A nanobody against the response regulator PhoB

The surface covered by this nanobody combined one face of a helix, a neighbouring strand and part of a second helix, and much of it was hydrophobic. It belonged to PhoB from Ensifer, an OmpR-family regulator of the phosphate response. All structures and binding effects described here were inferred by computation, and none was observed in an experiment.

Target sequence: MARVLVITDDPDFFSLLGYVLQAEGFLVSRAIGPGDIAIDEHVDPAVIILDTSENTLEICRSIVSSNKQPAATIALIRSTSCELVARLLPAGVTICVIRPFGLPRLLDILRRAAGSLGERQHPPSRLRLDRLERTVTWKDRTIRLSPIEFGLFADMHRHYGRVRLRTDLLAAGWSQPGLTVRCVDVHVCRLRRTLAPFGETFIETIRSSGYKLVAPPDN

Starting nanobody: QVQLQESGGGLVQPGGSLRLSCAASGRTFSRDLMSWFRQAPGKEREFVAVASGGGDETFYADSVQGRFTVSRDDAKNTVYLQMNSLKPEDTAVYYCAILPIDEGNVLIVYWGQGTQVTVSS

Residues are numbered sequentially along each chain, without an antibody numbering scheme. At the start, the binder's CDR1, CDR2 and framework covered the target helix from Cys82 to Pro90, while CDR3 paired with the target backbone from Thr94 to Ile98. Each trial made one mutation in the baseline, the best design up to that point.

The first trial changed Asn105 to Ile in CDR3. The asparagine had rested on target Ile98 and hydrogen-bonded to the backbone of Ile98 and Pro100. The variant ranked lower. Isoleucine lay against target Arg105 and Ile109 in a shifted pose, and this greasy contact apparently could not replace the lost hydrogen bonds.

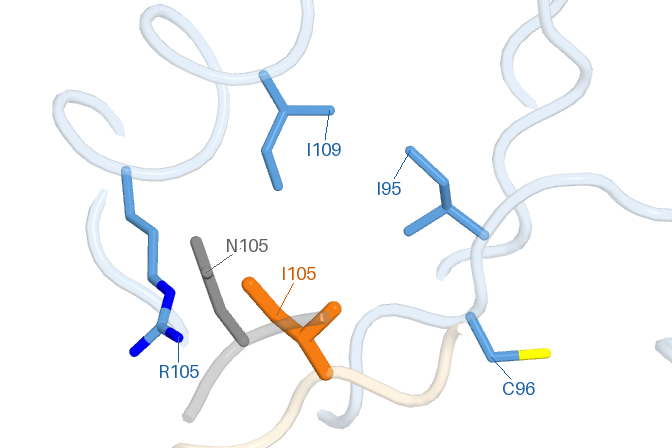
Asn105 to Ile near target Ile95, Cys96, Arg105 and Ile109, with the old side chain gray, the new one orange and target residues blue. Throughout, dashed lines are the polar contacts of just the one model drawn; the text counts only contacts that most of the models share.

Next came Ser52 to Tyr in CDR2, where the serine had only grazed target Cys82. This was predicted to impair binding severely. No reliable pose emerged, perhaps because the large ring had no room beside the helix.

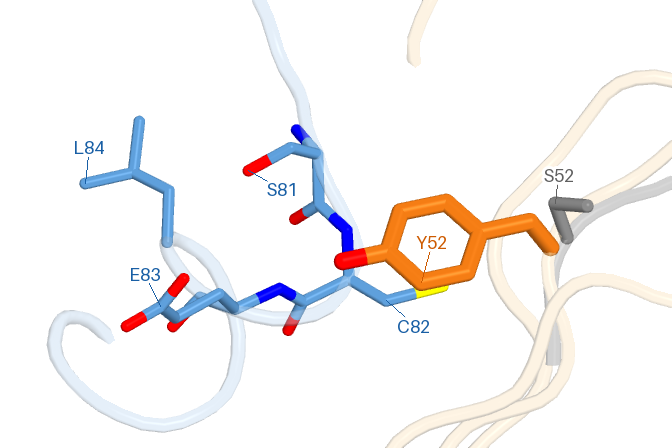
Ser52 to Tyr, laid onto the earlier pose, beside target Ser81, Cys82, Glu83 and Leu84.

Trial 3 changed Val109 to Ser in CDR3. Valine had packed against target Leu89 and Thr94 and shared a backbone hydrogen bond with Thr94. The variant was inferior by the score. The pose moved and only the backbone bond remained, suggesting that the nonpolar packing had been useful in this design.

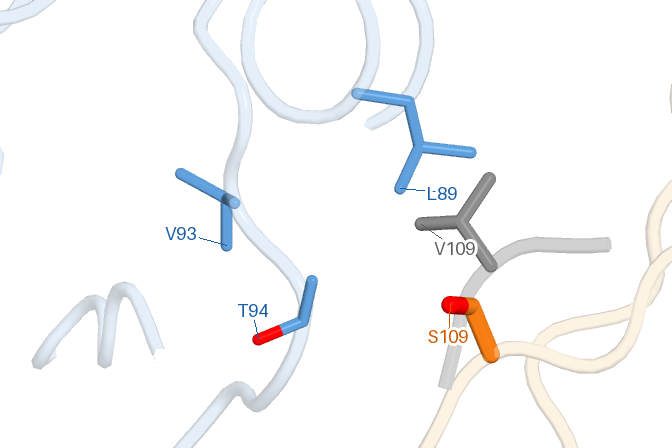
Val109 to Ser with target Leu89, Val93 and Thr94.

Trial 4 replaced the same side chain, changing Val109 to His. It ranked lower. Histidine reached both target Leu89 and Thr94, but the backbone bond disappeared, and binder Trp111 left Leu89 as the pose shifted. The bulkier ring probably disturbed the strand pairing.

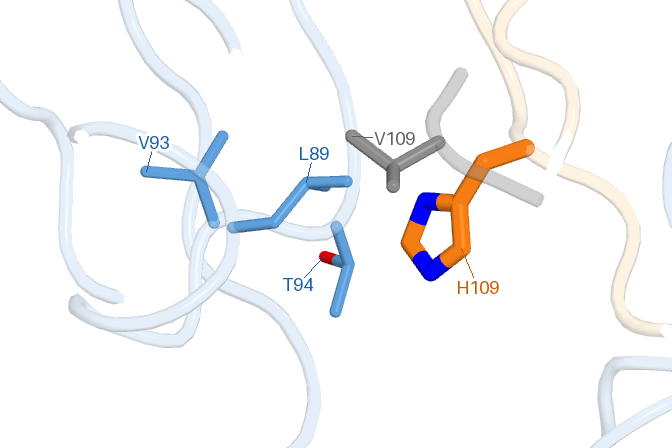
Val109 to His with target Leu89, Val93 and Thr94.

In CDR1, trial 5 changed Leu33 to Glu, replacing a side chain that lay on target Val85. The mutation was predicted to be strongly deleterious. The complex could not be modelled with confidence, plausibly because burying a carboxylate against valine strips away its water without supplying a partner.

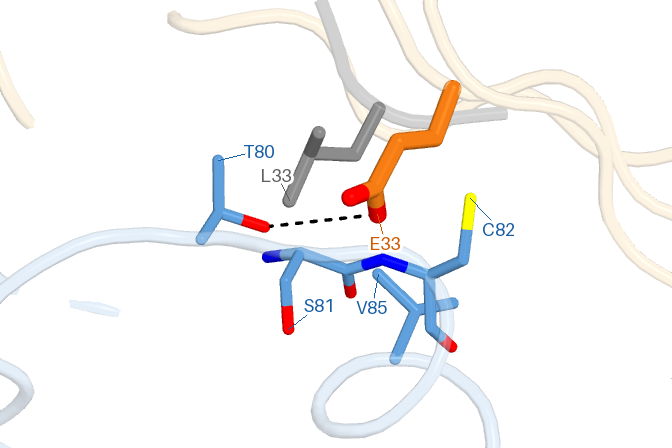
Leu33 to Glu near target Thr80, Ser81, Cys82 and Val85.

Trial 6 changed Phe59 to Asp in CDR2, where the ring had spanned target Cys82, Glu83 and Ala86. The variant ranked far lower and had no dependable pose. Losing a broad contact and bringing a negative charge near Glu83 may both have contributed.

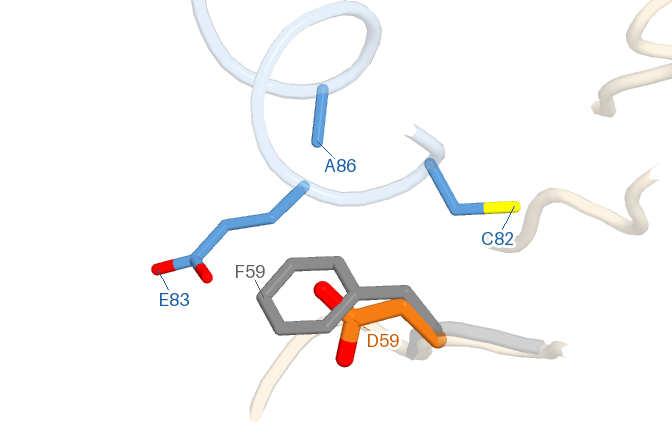
Phe59 to Asp, laid onto the earlier pose, with target Cys82, Glu83 and Ala86.

Val50 to Phe followed, at another CDR2 position touching target Cys82. It was predicted to impair binding. The ring added a contact with target Val85, but the pose shifted and binder Leu33 lost that same residue, so the extra bulk seemed to displace a neighbour.

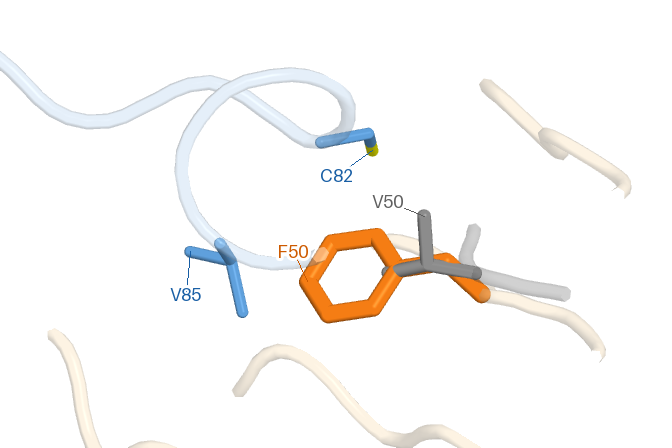
Val50 to Phe with target Cys82 and Val85.

Trial 8 changed Ala97 to Ser at the base of CDR3, where the alanine just brushed target Leu89. This ranked higher and became the baseline. The pose shifted, but serine made equally little contact with Leu89, so its contacts did not explain the gain.

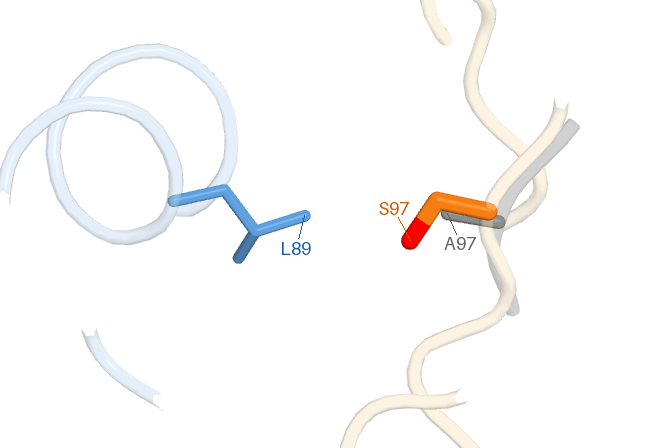
Ala97 to Ser beside target Leu89.

Trial 9 changed Leu33 to Asp, with the leucine now touching target Ser81 as well as Val85. The variant was far inferior by the score. As with glutamate, no trustworthy pose was found, reinforcing the inference that this patch could not accommodate an acid.

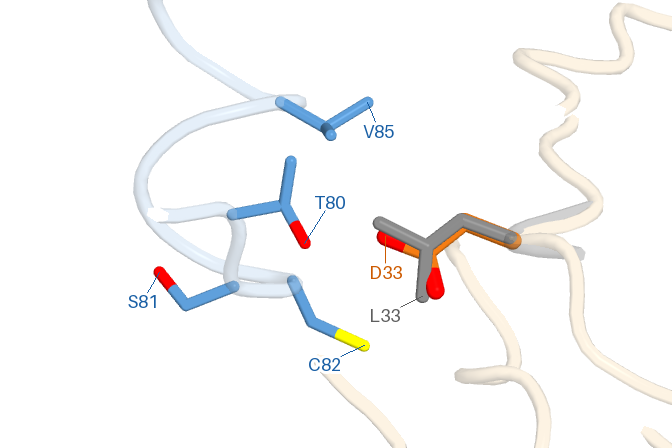
Leu33 to Asp, laid onto the earlier pose, near target Thr80, Ser81, Cys82 and Val85.

Trial 10 changed Val109 to Ala, shortening the side chain that lay on target Leu89 and Thr94. This was predicted to impair binding greatly. Alanine kept the packing and backbone bond with Thr94 but fell short of Leu89, and binder Phe59 lost target Cys82. This baseline may have depended on valine to cover Leu89.

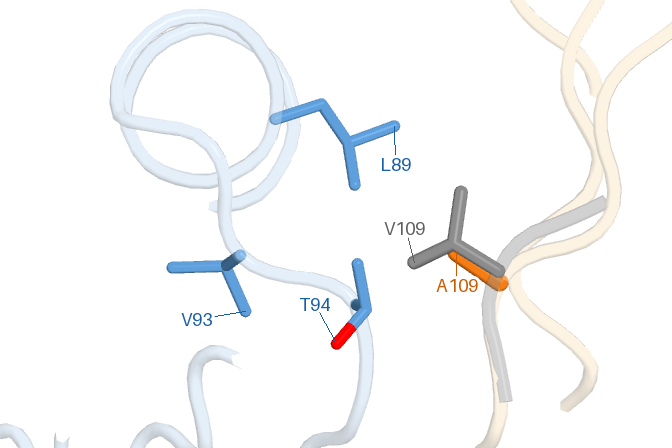
Val109 to Ala with target Leu89, Val93 and Thr94.

Ser52 to Asp then revisited the serine that skimmed target Cys82. The mutation was predicted to be neutral and was not kept. Aspartate made similarly slight contact, suggesting an edge position that tolerated a small charged group more readily than tyrosine's bulk.

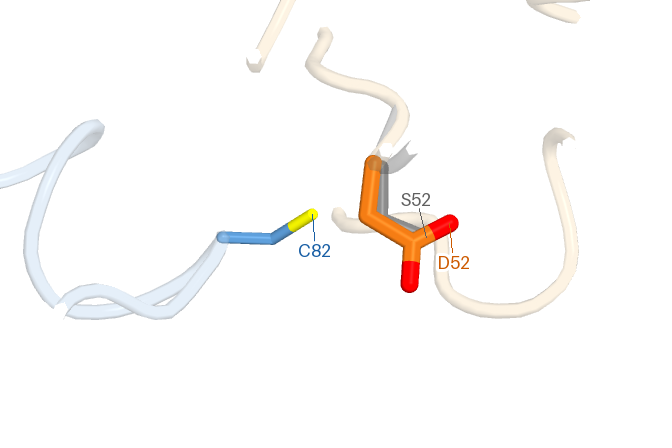
Ser52 to Asp beside target Cys82.

Trial 12 changed Leu33 to Phe, again replacing the contact with target Ser81 and Val85. It was predicted to improve binding and joined Ser97 in the baseline. The ring kept both partners and added target Thr80 and Cys82, while binder Glu57 gained a hydrogen bond to the Cys82 backbone. A broad nonpolar face evidently suited the patch where both acids had fared poorly.

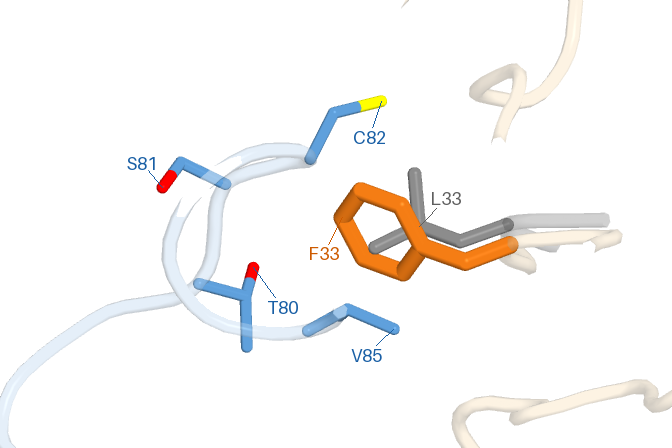
Leu33 to Phe with target Thr80, Ser81, Cys82 and Val85.

Trial 13 repeated Val109 to Ala with Phe33 present, the valine still touching target Leu89 and Thr94. This time the variant ranked about level, and valine was retained. Alanine kept only its backbone bond, but in the shifted pose binder Leu99 reached target Leu88, Leu89 and Val93, while binder Asn105 lost contacts with target Ile98 and Pro100. Leu99 may have compensated by covering Leu89, a reminder that a mutation's effect depends on its background.

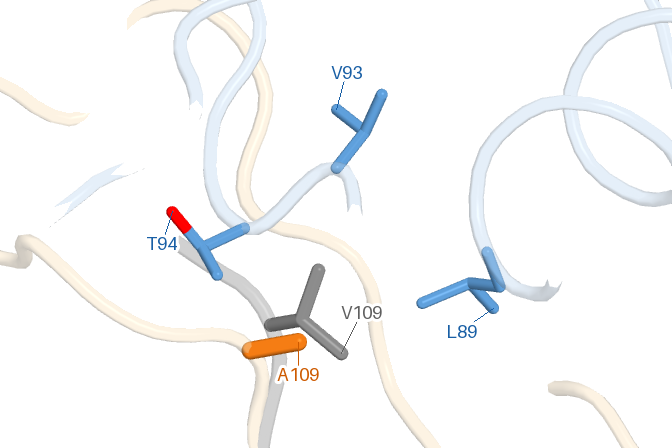
Val109 to Ala in the Phe33 background, with target Leu89, Val93 and Thr94.

Trial 14 changed Leu99 to Phe in CDR3, where the leucine lay against target Cys96. The variant ranked much lower. The ring touched target Val85, Leu88, Leu89 and Cys96, but the pose moved and binder Asn105 stopped packing on target Ile98. Despite its wider reach, the ring probably wedged the loop out of position.

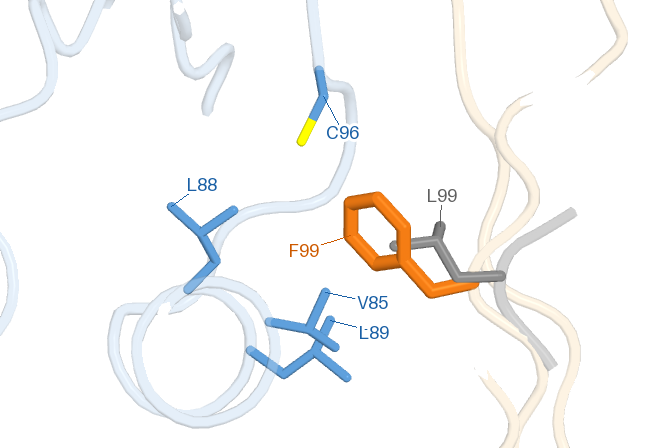
Leu99 to Phe with target Val85, Leu88, Leu89 and Cys96.

Leu107 to Met altered a CDR3 residue that packed on target Cys96 and Ile98 and shared a backbone bond with Cys96. It was superior by the score and was carried forward. Methionine preserved these interactions and extended to target Thr80, likely helped by its long, flexible chain. Binder Ile101 also gained target Ile98, although binder Asn105 lost its bond to target Pro100.

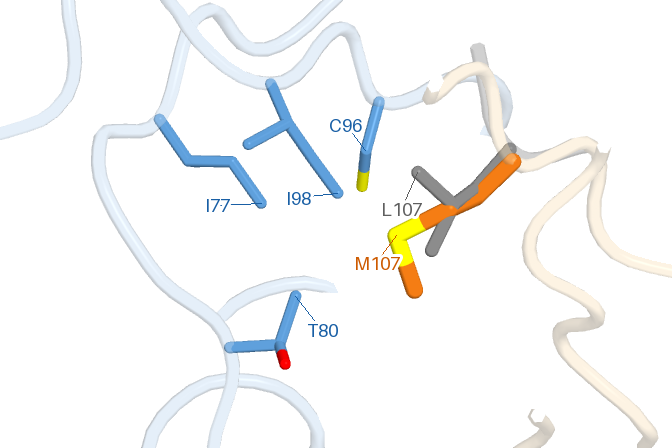
Leu107 to Met with target Ile77, Thr80, Cys96 and Ile98.

Trial 16 changed Ile108 to Tyr in CDR3, where the isoleucine rested on target Ile95. This was predicted to be deleterious. Tyrosine kept Ile95 and hydrogen-bonded to target Arg112, and other contacts formed as the pose shifted. However, binder Glu57, Leu99 and Ile101 lost their packing on target Ser81, Val85 and Ile98, respectively, which may have outweighed the gains.

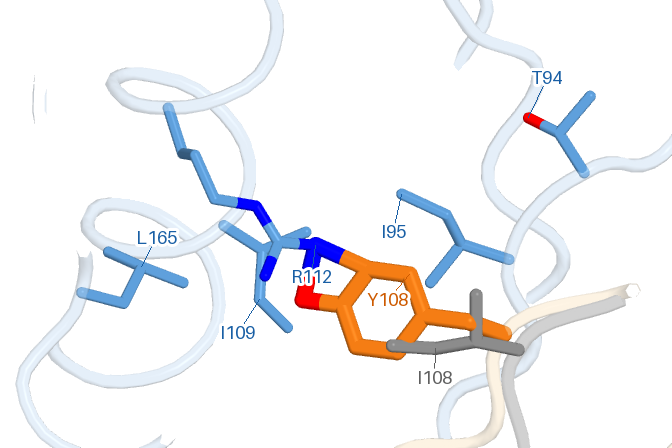
Ile108 to Tyr with target Thr94, Ile95, Ile109, Arg112 and Leu165.

The best design overall combined Ala97 to Ser, Leu33 to Phe and Leu107 to Met. It ranked far higher than the starting nanobody, and its interface was predicted with confidence.

Final nanobody: QVQLQESGGGLVQPGGSLRLSCAASGRTFSRDFMSWFRQAPGKEREFVAVASGGGDETFYADSVQGRFTVSRDDAKNTVYLQMNSLKPEDTAVYYCSILPIDEGNVMIVYWGQGTQVTVSS

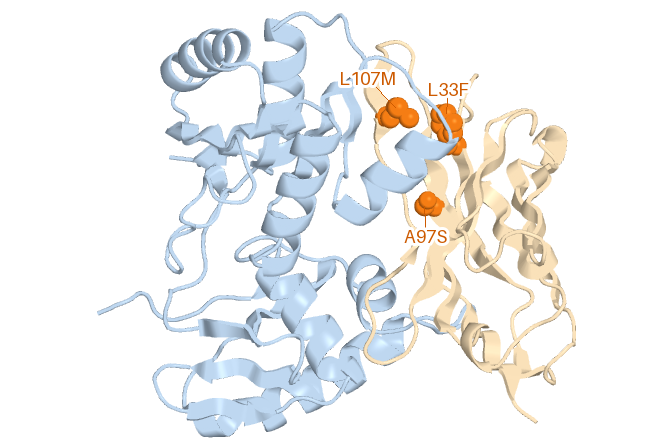
The final complex, with the target pale blue, the binder pale orange and the mutated side chains as orange spheres.

On the target helix, the predictions favored nonpolar cover: binder Phe33 over target Thr80 to Cys82 and Val85, Phe59 across Cys82, Glu83 and Ala86, and a compact Val50 on Cys82. The binder's framework residues Phe37, Phe47 and Trp111 completed the cover of target Ala86, Leu89 and Pro90, though they were never varied.

Along the strand, the predictions favored backbone pairing of binder Asn105, Met107 and Val109 with target Ile98, Cys96 and Thr94. The preferred side chains were polar asparagine at 105, flexible methionine at 107 and moderately sized aliphatics at 99, 108 and 109, with serine at 97 favored for unclear reasons. A salt bridge from binder Asp102 to target Arg105 appeared in the final model but was untested. The predictions argued against acids at binder positions 33 and 59 and against rings at 50, 52, 99, 108 and 109, where added bulk tended to unsettle the pose.